Reading an antibody interface on a Mesonia dehydratase

The surface this antibody covers is mostly beta strand, with a few loops and a bit of helix at the margins, and it mixes charged, polar and nonpolar side chains. It belongs to the 3-hydroxyacyl-[acyl-carrier-protein] dehydratase of Mesonia, and our sequence may be a single domain of that protein. Every structure and every effect on binding here is computed, and none is measured.

Target: MLLHQFTSLISEQKETNSLTSVLKINANHEIFEGHFPGQPVTPGVVLIQLFKEEAERFYSKSFKIEQTNQAKFLAVVNPQENNEIELQSVFLEKEDQIQLTGKALQKNNVVLKLKLILKPL

Starting antibody Fv: VH: QVHLVQSGSELKKPGASVKVSCKASGYTLKRRIFKWVRQAPGQGLEWMGWIESDKGKPAYAQGFTGRFVFSLDTSVDTAFLEISSLKTEDTGIYYCATSGVEVDDDDDFEFKFKNVWGRGTLVTVSS VL: QSVLTQPPSASGTPGQSVNISCSGSSSNIRSSFVYWYQQLPGTAPKLLIYRNKYRMSGVPDRFSGSKSDTSASLAISGLRSEDEADYYCATYDSSTGTMLFGGGTKLTVL

Backbone model:
């Protein structure tokens, strides 16, 4: 909900243990004005939140991020330069938590790699 | 590593029923998605739909919402396709398939897409 | 209504290049991922290309996929006799809520 109206879903493909989505970023979202005035750079915490929301769509459940591991921000996501982002998520279920391994791509370039530990709310 | 083993050929008369099985082995994930595809003799591929083990209802493509029933027995990792009131136009090969993603052993971010098909089950319906 | 249109046949000689087209609509190819399958005679289909352009493991780089607007294309360069097969495009179609296959293209290598 915090990221409501930030992206819209263009396409998705669900597999047994993975979700791949293409999202369109709203370059005019107010989050760009308050965080980086005059330079609409997508904050890393927002990109991480997008992956949590991918898990919530995949499982139809609400999660909290228990831990963020291995987050590597490899390129800046400026939605005025490119407003489409591909999120690739692979899920591993362990006891009461979900491990998400994710990559974000723009035009075949990896812009973020991360691992999340998620727990149901 | 994942293998789909389908049941053998079936010869049936119009009006009968048939149940095709698709057993998964080497599959370590709790969540299963089995997709079904039909191919009539000399014809192309048709998506029939899918069923998911995670309490999802089966999903049927248009044209497959009547006499065709997908089911699962998760205790033996086996998907089933049942066709009732068989017609001669039901003759064809019925495939099951599944997809998943493996993470590479050396690099956790190298995602390997996997797509596995059964060998198909020939169902012949003739009078 | 929702149809993926492929040429029924294509041909080439060894070493040539061939493109197999797949025409769809805004409810399928434009908005969804395209997959390409190869079917050798008497065998199950084999996925070659997933998500428009990515090759499955073990697929030679002479196979490539692309997509533009409501059309997709499978390109095969350096044709070999073992490429003789039926080729199908597939994608999700939002207007019907289901996956679609194209009608298939029989590729002959002369």
């Amino acid at each position: 909900m915090l990221l409501h109206q930030f992206t819209s879903l263009i396409s998705e493909q669900k597999e047994t243990n993975s979700l791949t989505s293409v999202l369109k970023i709203n370059a005019n979202h107010e989050i760009f004005e308050g965080h980086f005035p005059g330079q609409p750079v997508t904050p890393g915490v927002v990109l991480i939140q997008l992956f949590k929301e991918e898990a919530e769509r995949f499982y139809s459940k609400s999660f909290k991020i228990e831990q963020t591991n291995q987050a590597k921000f490899l390129a800046v996501v400026n939605p005025q330069e490119n407003n489409e982002i591909e999120l690739q998520s692979v899920f591993l279920e362990k006891e009461d938590q979900i491990q998400l391994t994710g990559k974000a791509l723009q035009k075949n370039n990896v812009v973020l790699k991360l691992k999340l530990i998620l727990k149901p709310l | 590593q994942v293998h789909l083993v389908q049941s053998g050929s079936e010869l049936k008369k119009p009006g009968a029923s048939v149940k095709v099985s698709c057993k998964a082995s080497g599959y370590t994930l709790k969540r299963r998605i089995f997709k079904w595809v039909r191919q009539a003799p000399g014809q192309g591929l048709e998506w029939m739909g899918w069923i998911e083990s995670d309490k999802g209802k089966p999903a049927y493509a248009q044209g497959f919402t009547g006499r065709f029933v997908f089911s699962l027995d998760t205790s033996v990792d086996t998907a089933f396709l049942e066709i009732s009131s068989l017609k001669t136009e039901d003759t064809g090969i019925y495939y099951c398939a599944t997809s998943g993603v493996e993470v590479d052993d050396d690099d956790d971010f190298e995602f390997k897409f996997k797509n596995v098909w059964g060998r198909g089950t020939l169902v012949t319906v003739s009078s | 209504q929702s149809v993926l249109t492929q040429p029924p046949s294509a041909s080439g000689t060894p070493g040539q290049s061939v493109n197999i087209s797949c025409s769809g609509s805004s409810s399928n190819i434009r908005s969804s991922f395209v997959y390409w399958y190869q079917q050798l005679p008497g065998t199950a289909p084999k996925l070659l290309i997933y998500r428009n352009k990515y090759r499955m493991s073990g697929v030679p780089d002479r196979f490539s996929g692309s997509k533009s607007d409501t059309s997709a294309s499978l390109a095969i360069s350096g044709l070999r006799s073992e490429d003789e097969a039926d080729y199908y495009c597939a994608t999700y179609d939002s207007s019907t809520g289901t996956m679609l296959f194209g009608g298939g293209t029989k590729l002959t290598v002369l």

Numbering runs sequentially along each chain. Binder residues are marked heavy or light, and residues without a chain label are the target's. Each round is compared with the reference, the best design so far.

Round 1. Is binding preserved, improved, or reduced following light F33M?

Prediction: Improved. In CDR-L1, the phenylalanine lies against target E12, Q13, T20 and V22. Methionine trades V22 for S21, while light S31 and S32 gain hydrogen bonds to the E12 backbone, and light S32 another to Q13. A flexible side chain may let the loop settle closer to this strand. Although heavy E52 loses its salt bridge to K14, this design becomes the reference.

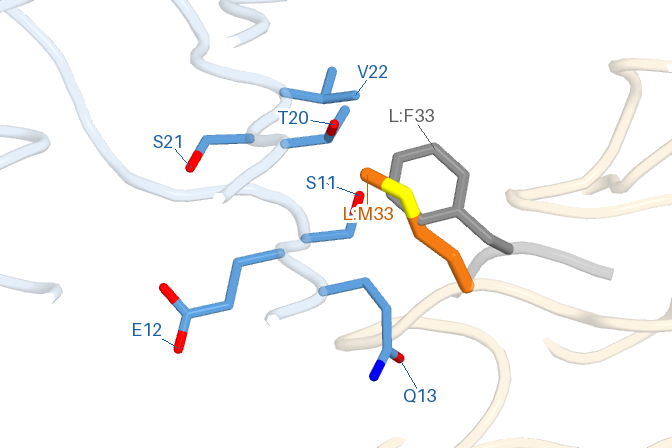
Light F33M near target E12, Q13, T20, S21 and V22, with the old side chain gray, the new one orange and target residues blue. Dashes in these pictures mark polar contacts in a single prediction; the discussion ignores those that don't recur across predictions.

Round 2. Should we expect light Y54F to boost binding?

Prediction: No, expect a steep decline. This CDR-L2 tyrosine rests on target E86 and hydrogen bonds to E86 and Q88. Phenylalanine lacks only the hydroxyl, yet the complex can no longer be modelled with confidence. Those polar bonds probably help anchor the antibody, so the tyrosine stays.

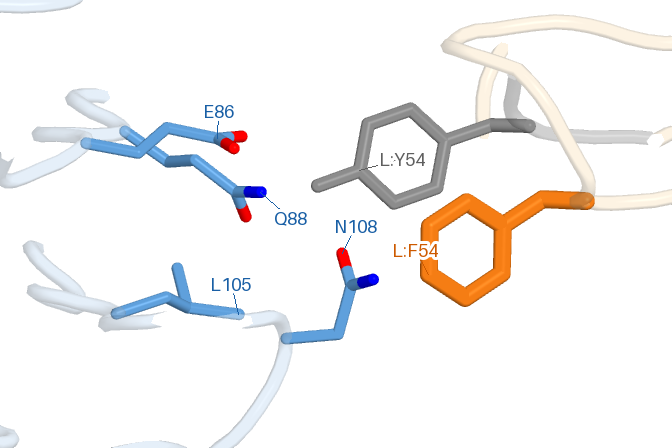
Light Y54F near target E86, Q88, L105 and N108.

Round 3. Does heavy S99A weaken the interaction?

Prediction: No, it is essentially unaffected. The CDR-H3 serine hydrogen bonds to target E15 and, through its backbone, to T16. Alanine keeps only the backbone bond, which suggests that this hydroxyl is dispensable. The reference stands.

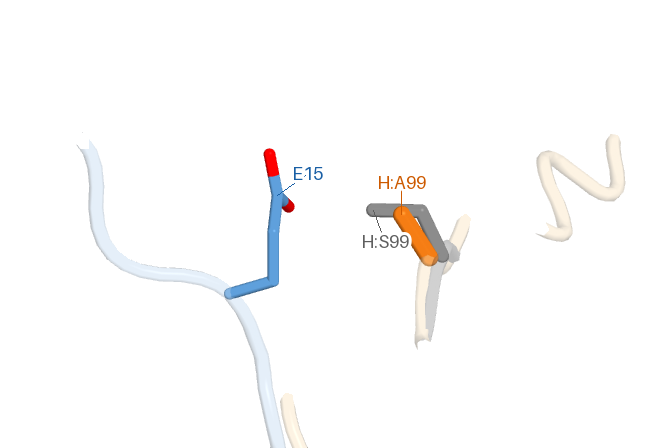
Heavy S99A beside target E15.

Round 4. Is light S32N together with light Y92W beneficial, detrimental, or neutral?

Prediction: Strongly detrimental. Light S32 hydrogen bonds to the target's E12 backbone and to Q13, whereas asparagine only grazes S11 and E12. In CDR-L3, the tyrosine brushes Q13 and tryptophan makes no lasting contact. Light S31 also loses its backbone bond to E12. Larger side chains may unseat CDR-L1, but we cannot divide the blame. Both mutations are dropped.

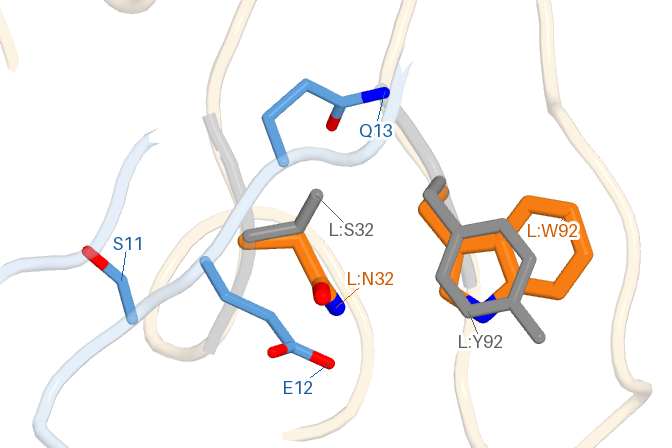
Light S32N and light Y92W near target S11, E12 and Q13.

Round 5. What do heavy V101L and light R30G together mean for target engagement?

Prediction: Probably much weaker engagement. Heavy V101 in CDR-H3 nestles against target S18 and V90, with a backbone bond to N17, while light R30 in CDR-L1 only skims I10 and S11. The mutant has no reliable placement on the target. Leucine might crowd its site, or glycine might loosen its loop. Neither is kept.

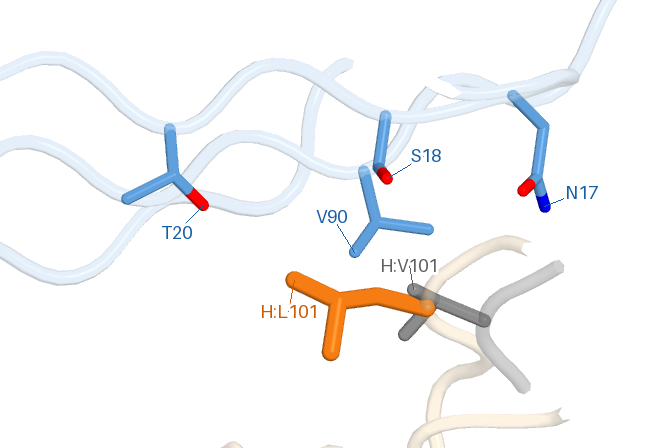
Heavy V101L near target N17, S18, T20 and V90.

Round 6. What would you expect from heavy F109E?

Prediction: Roughly unchanged binding. This CDR-H3 ring lies across target T101, K103, K113, L114 and K115, and its backbone bonds to K103. Glutamate only lightly touches Q70, T101, K103 and K115. Attraction to the lysines might offset the lost packing, but no salt bridge appears, so the contacts leave this result unexplained. The phenylalanine stays.

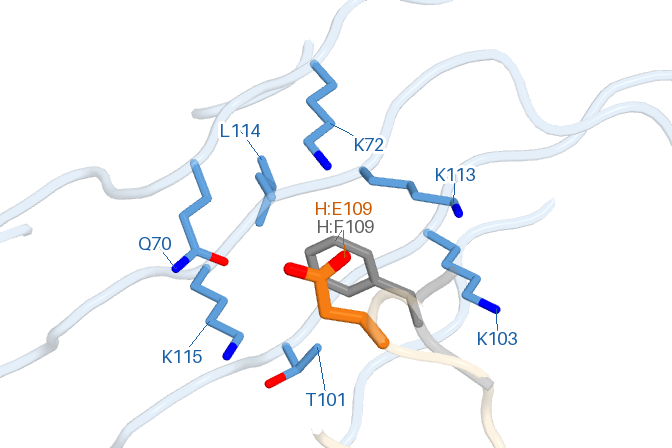
Heavy F109E among target Q70, T101, K103, K113, L114 and K115.

Round 7. Does light M33Y preserve, improve, or reduce binding?

Prediction: Reduced. Tyrosine keeps the contact with target T20 and finds a hydrogen bond to E86, but gives up methionine's contacts with E12, Q13 and S21. Light S31 and S32 lose their bonds to the E12 backbone, and the returning salt bridge from heavy E52 to K14 does not make up the difference. As with phenylalanine, a rigid ring seems to suit this strand less well. Methionine remains.

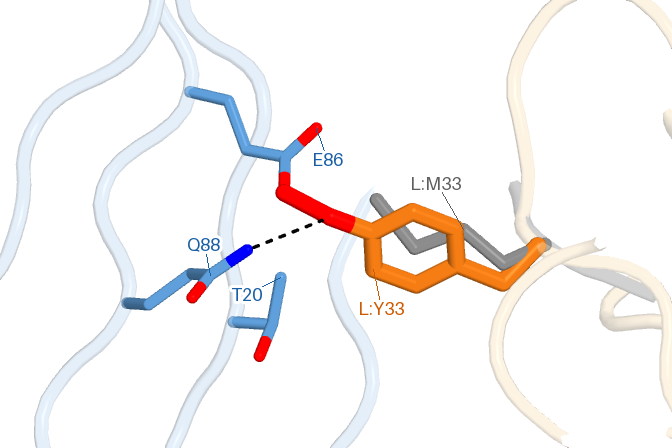
Light M33Y near target T20, E86 and Q88, with the old binder laid onto the new pose.

Round 8. Should we expect a boost from heavy F109Y?

Prediction: No, expect no real change. Tyrosine keeps most of the ring's packing and the backbone bond to target K103, and adds a hydrogen bond to Q70. A bond near solvent may merely replace one to water. With glutamate also tolerated, this position appears permissive, and the reference is unchanged.

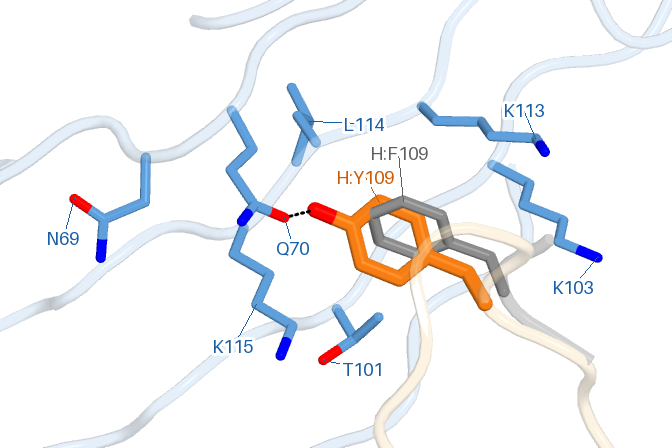
Heavy F109Y among target Q70, T101, K103, K113, L114 and K115.

Round 9. Do light R30V and light S94K together weaken the interaction?

Prediction: No, the interaction tightens. Valine skims target I10 and S11 just as arginine does. In CDR-L3, the serine has no consistent partner, but lysine reaches E12 and forms a salt bridge. That charge pair is a plausible cause, though neither mutation is tested alone. The gain comes despite losing the heavy K35 salt bridge to E15 and the light S32 bonds to E12 and Q13. Both mutations enter the reference.

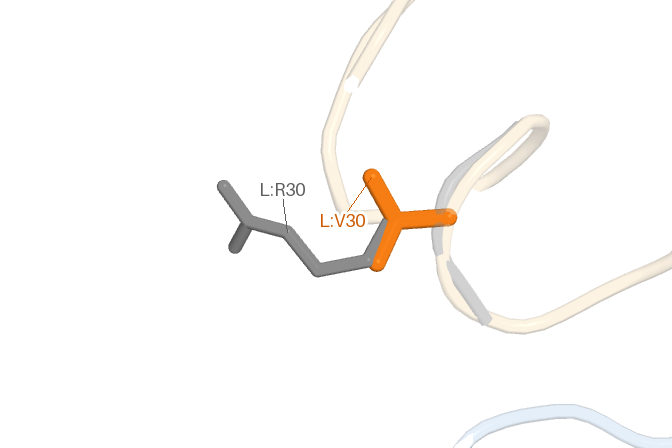
Light R30V, with no target residue close enough to be drawn.

Round 10. Which label fits light M99W: beneficial, detrimental, or neutral?

Prediction: Beneficial. This CDR-L3 methionine makes no stable contact, whereas tryptophan lies against target Q13. Light M33 also gains a backbone bond to Q13, and light K94 now packs against E12. The broad ring probably fills open space and steadies its neighbours. It is carried forward.

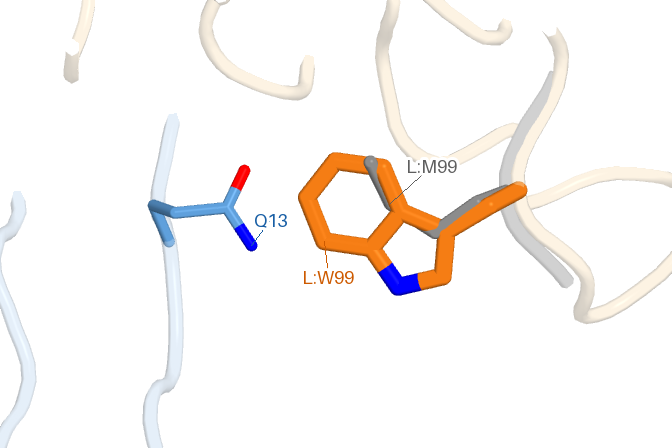
Light M99W beside target Q13.

Round 11. What is the consequence of light Y92T for target engagement?

Prediction: Probably no change in engagement. Threonine turns a glancing contact with target Q13 into a hydrogen bond. Light R51 gains a bond to the Q13 backbone, and heavy K35 regains its salt bridge to E15. The contacts do not show why these additions bring no advantage. We keep the tyrosine.

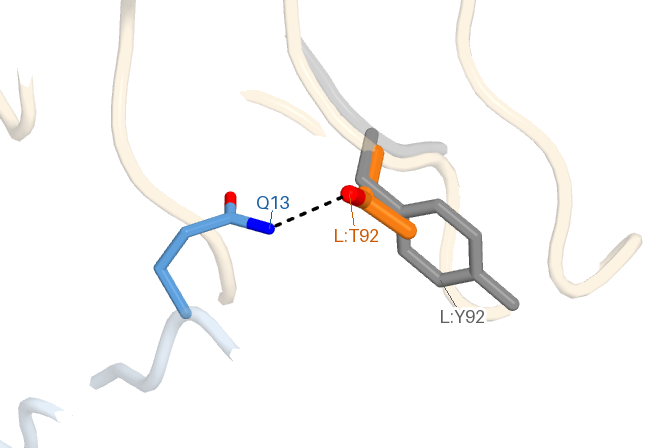
Light Y92T beside target Q13.

Round 12. What would you expect from heavy R31P combined with light V30A?

Prediction: Weaker binding, likely. In CDR-H1, the arginine rests on target T16, bonds to its backbone and forms a salt bridge with E93. Proline can neither donate that bond nor pair with the acid, and it only brushes T16. Heavy D54 also ends up near the like charge of E93. Alanine skims I10 and S11 as valine does, so proline is the likelier cause, though it is not isolated. Both are set aside.

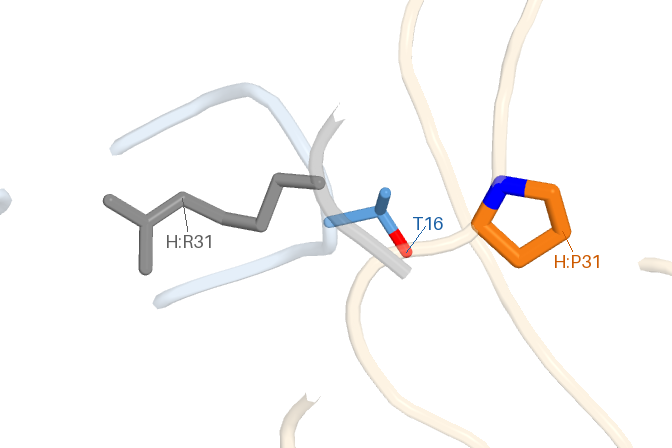
Heavy R31P near target T16, with the old binder laid onto the new pose.

Round 13. Is binding preserved, improved, or reduced following heavy D106Q?

Prediction: Preserved. The CDR-H3 aspartate only just reaches target K115, and glutamine holds no contact. Heavy D108 now forms a salt bridge with K115, perhaps covering for the lost charge. The reference stands.

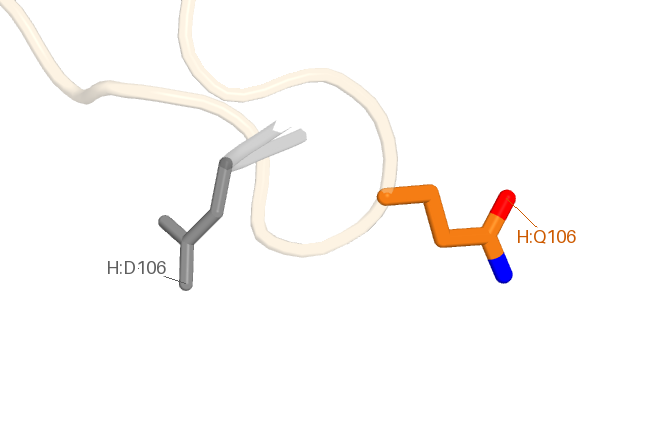
Heavy D106Q, with the old binder laid onto the new pose and no target residue near enough to draw.

Round 14. Should we expect heavy D106I to boost binding?

Prediction: No, expect about the same. Isoleucine also loses the faint contact with target K115, and heavy D108 again pairs with that lysine. Acidic, neutral polar and nonpolar side chains fare alike, which suggests a position outside the working interface. The aspartate stays.

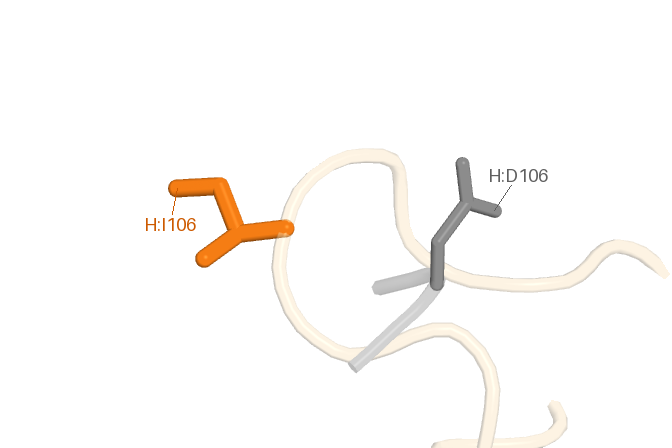
Heavy D106I, with the old binder laid onto the new pose and no target residue in range.

Round 15. Do light M33F and light K53S together weaken the interaction?

Prediction: Yes, they weaken it. Phenylalanine covers target S11, E12, Q13 and T20 as methionine does and adds V22, but the backbone bond to Q13 goes. In CDR-L2, serine loses the lysine's hydrogen bond to N108, and light R51 loses its contacts with Q13 and S18. The result fits the earlier preference for methionine, although either mutation could contribute. Neither is kept.

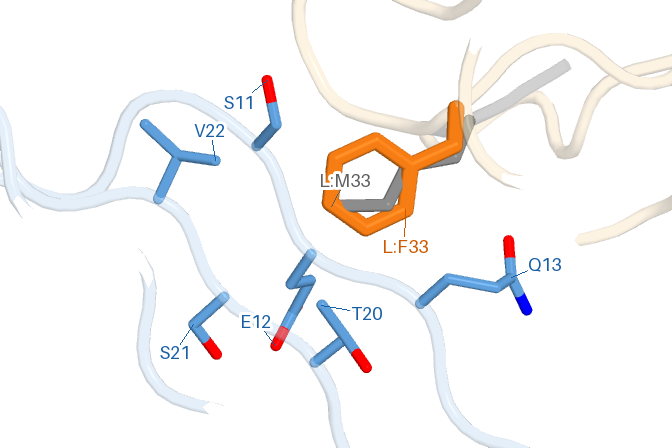
Light M33F near target S11, E12, Q13, T20, S21 and V22.

The best design is the one from round 10, carrying light R30V, F33M, S94K and M99W with the heavy chain unchanged. It is predicted to bind far better than the start, and its interface is modelled with confidence.

Final design: VH: QVHLVQSGSELKKPGASVKVSCKASGYTLKRRIFKWVRQAPGQGLEWMGWIESDKGKPAYAQGFTGRFVFSLDTSVDTAFLEISSLKTEDTGIYYCATSGVEVDDDDDFEFKFKNVWGRGTLVTVSS VL: QSVLTQPPSASGTPGQSVNISCSGSSSNIVSSMVYWYQQLPGTAPKLLIYRNKYRMSGVPDRFSGSKSDTSASLAISGLRSEDEADYYCATYDKSTGTWLFGGGTKLTVL

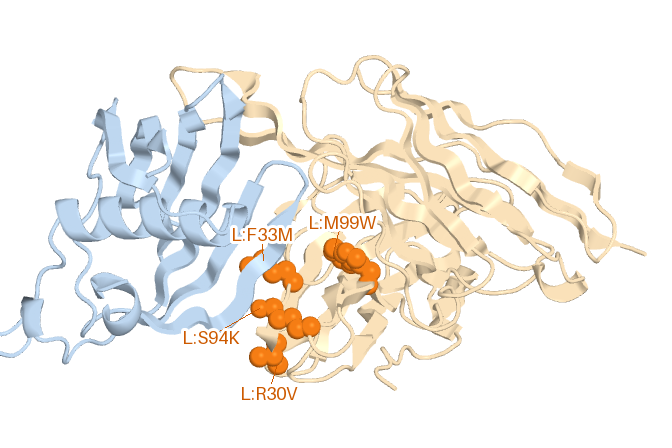
The final complex, with the target pale blue, the binder pale orange and side chains that differ from the start as orange spheres.

So what does this target want? The predictions favor a close fit around target E12 and Q13: a flexible methionine at light 33, a broad tryptophan at light 99 and, probably, a positive side chain at light 94. They also favor keeping the tyrosine at light 54, whose hydroxyl meets E86 and Q88.

On the heavy chain, R31 pairs with E93, V101 and V103 cover V90, and F111 lies over the strands around Q88 and T101. These contacts look worth preserving, though none is tested alone. Heavy 99, 106 and 109 and light 92 tolerate the single mutations tried, and extra hydrogen bonds there bring no predicted gain.

The predictions argue against removing the light Y54 hydroxyl or placing phenylalanine or tyrosine at light 33. They also disfavor, as pairs, light S32N with Y92W, heavy V101L with light R30G, heavy R31P with light V30A, and light M33F with K53S.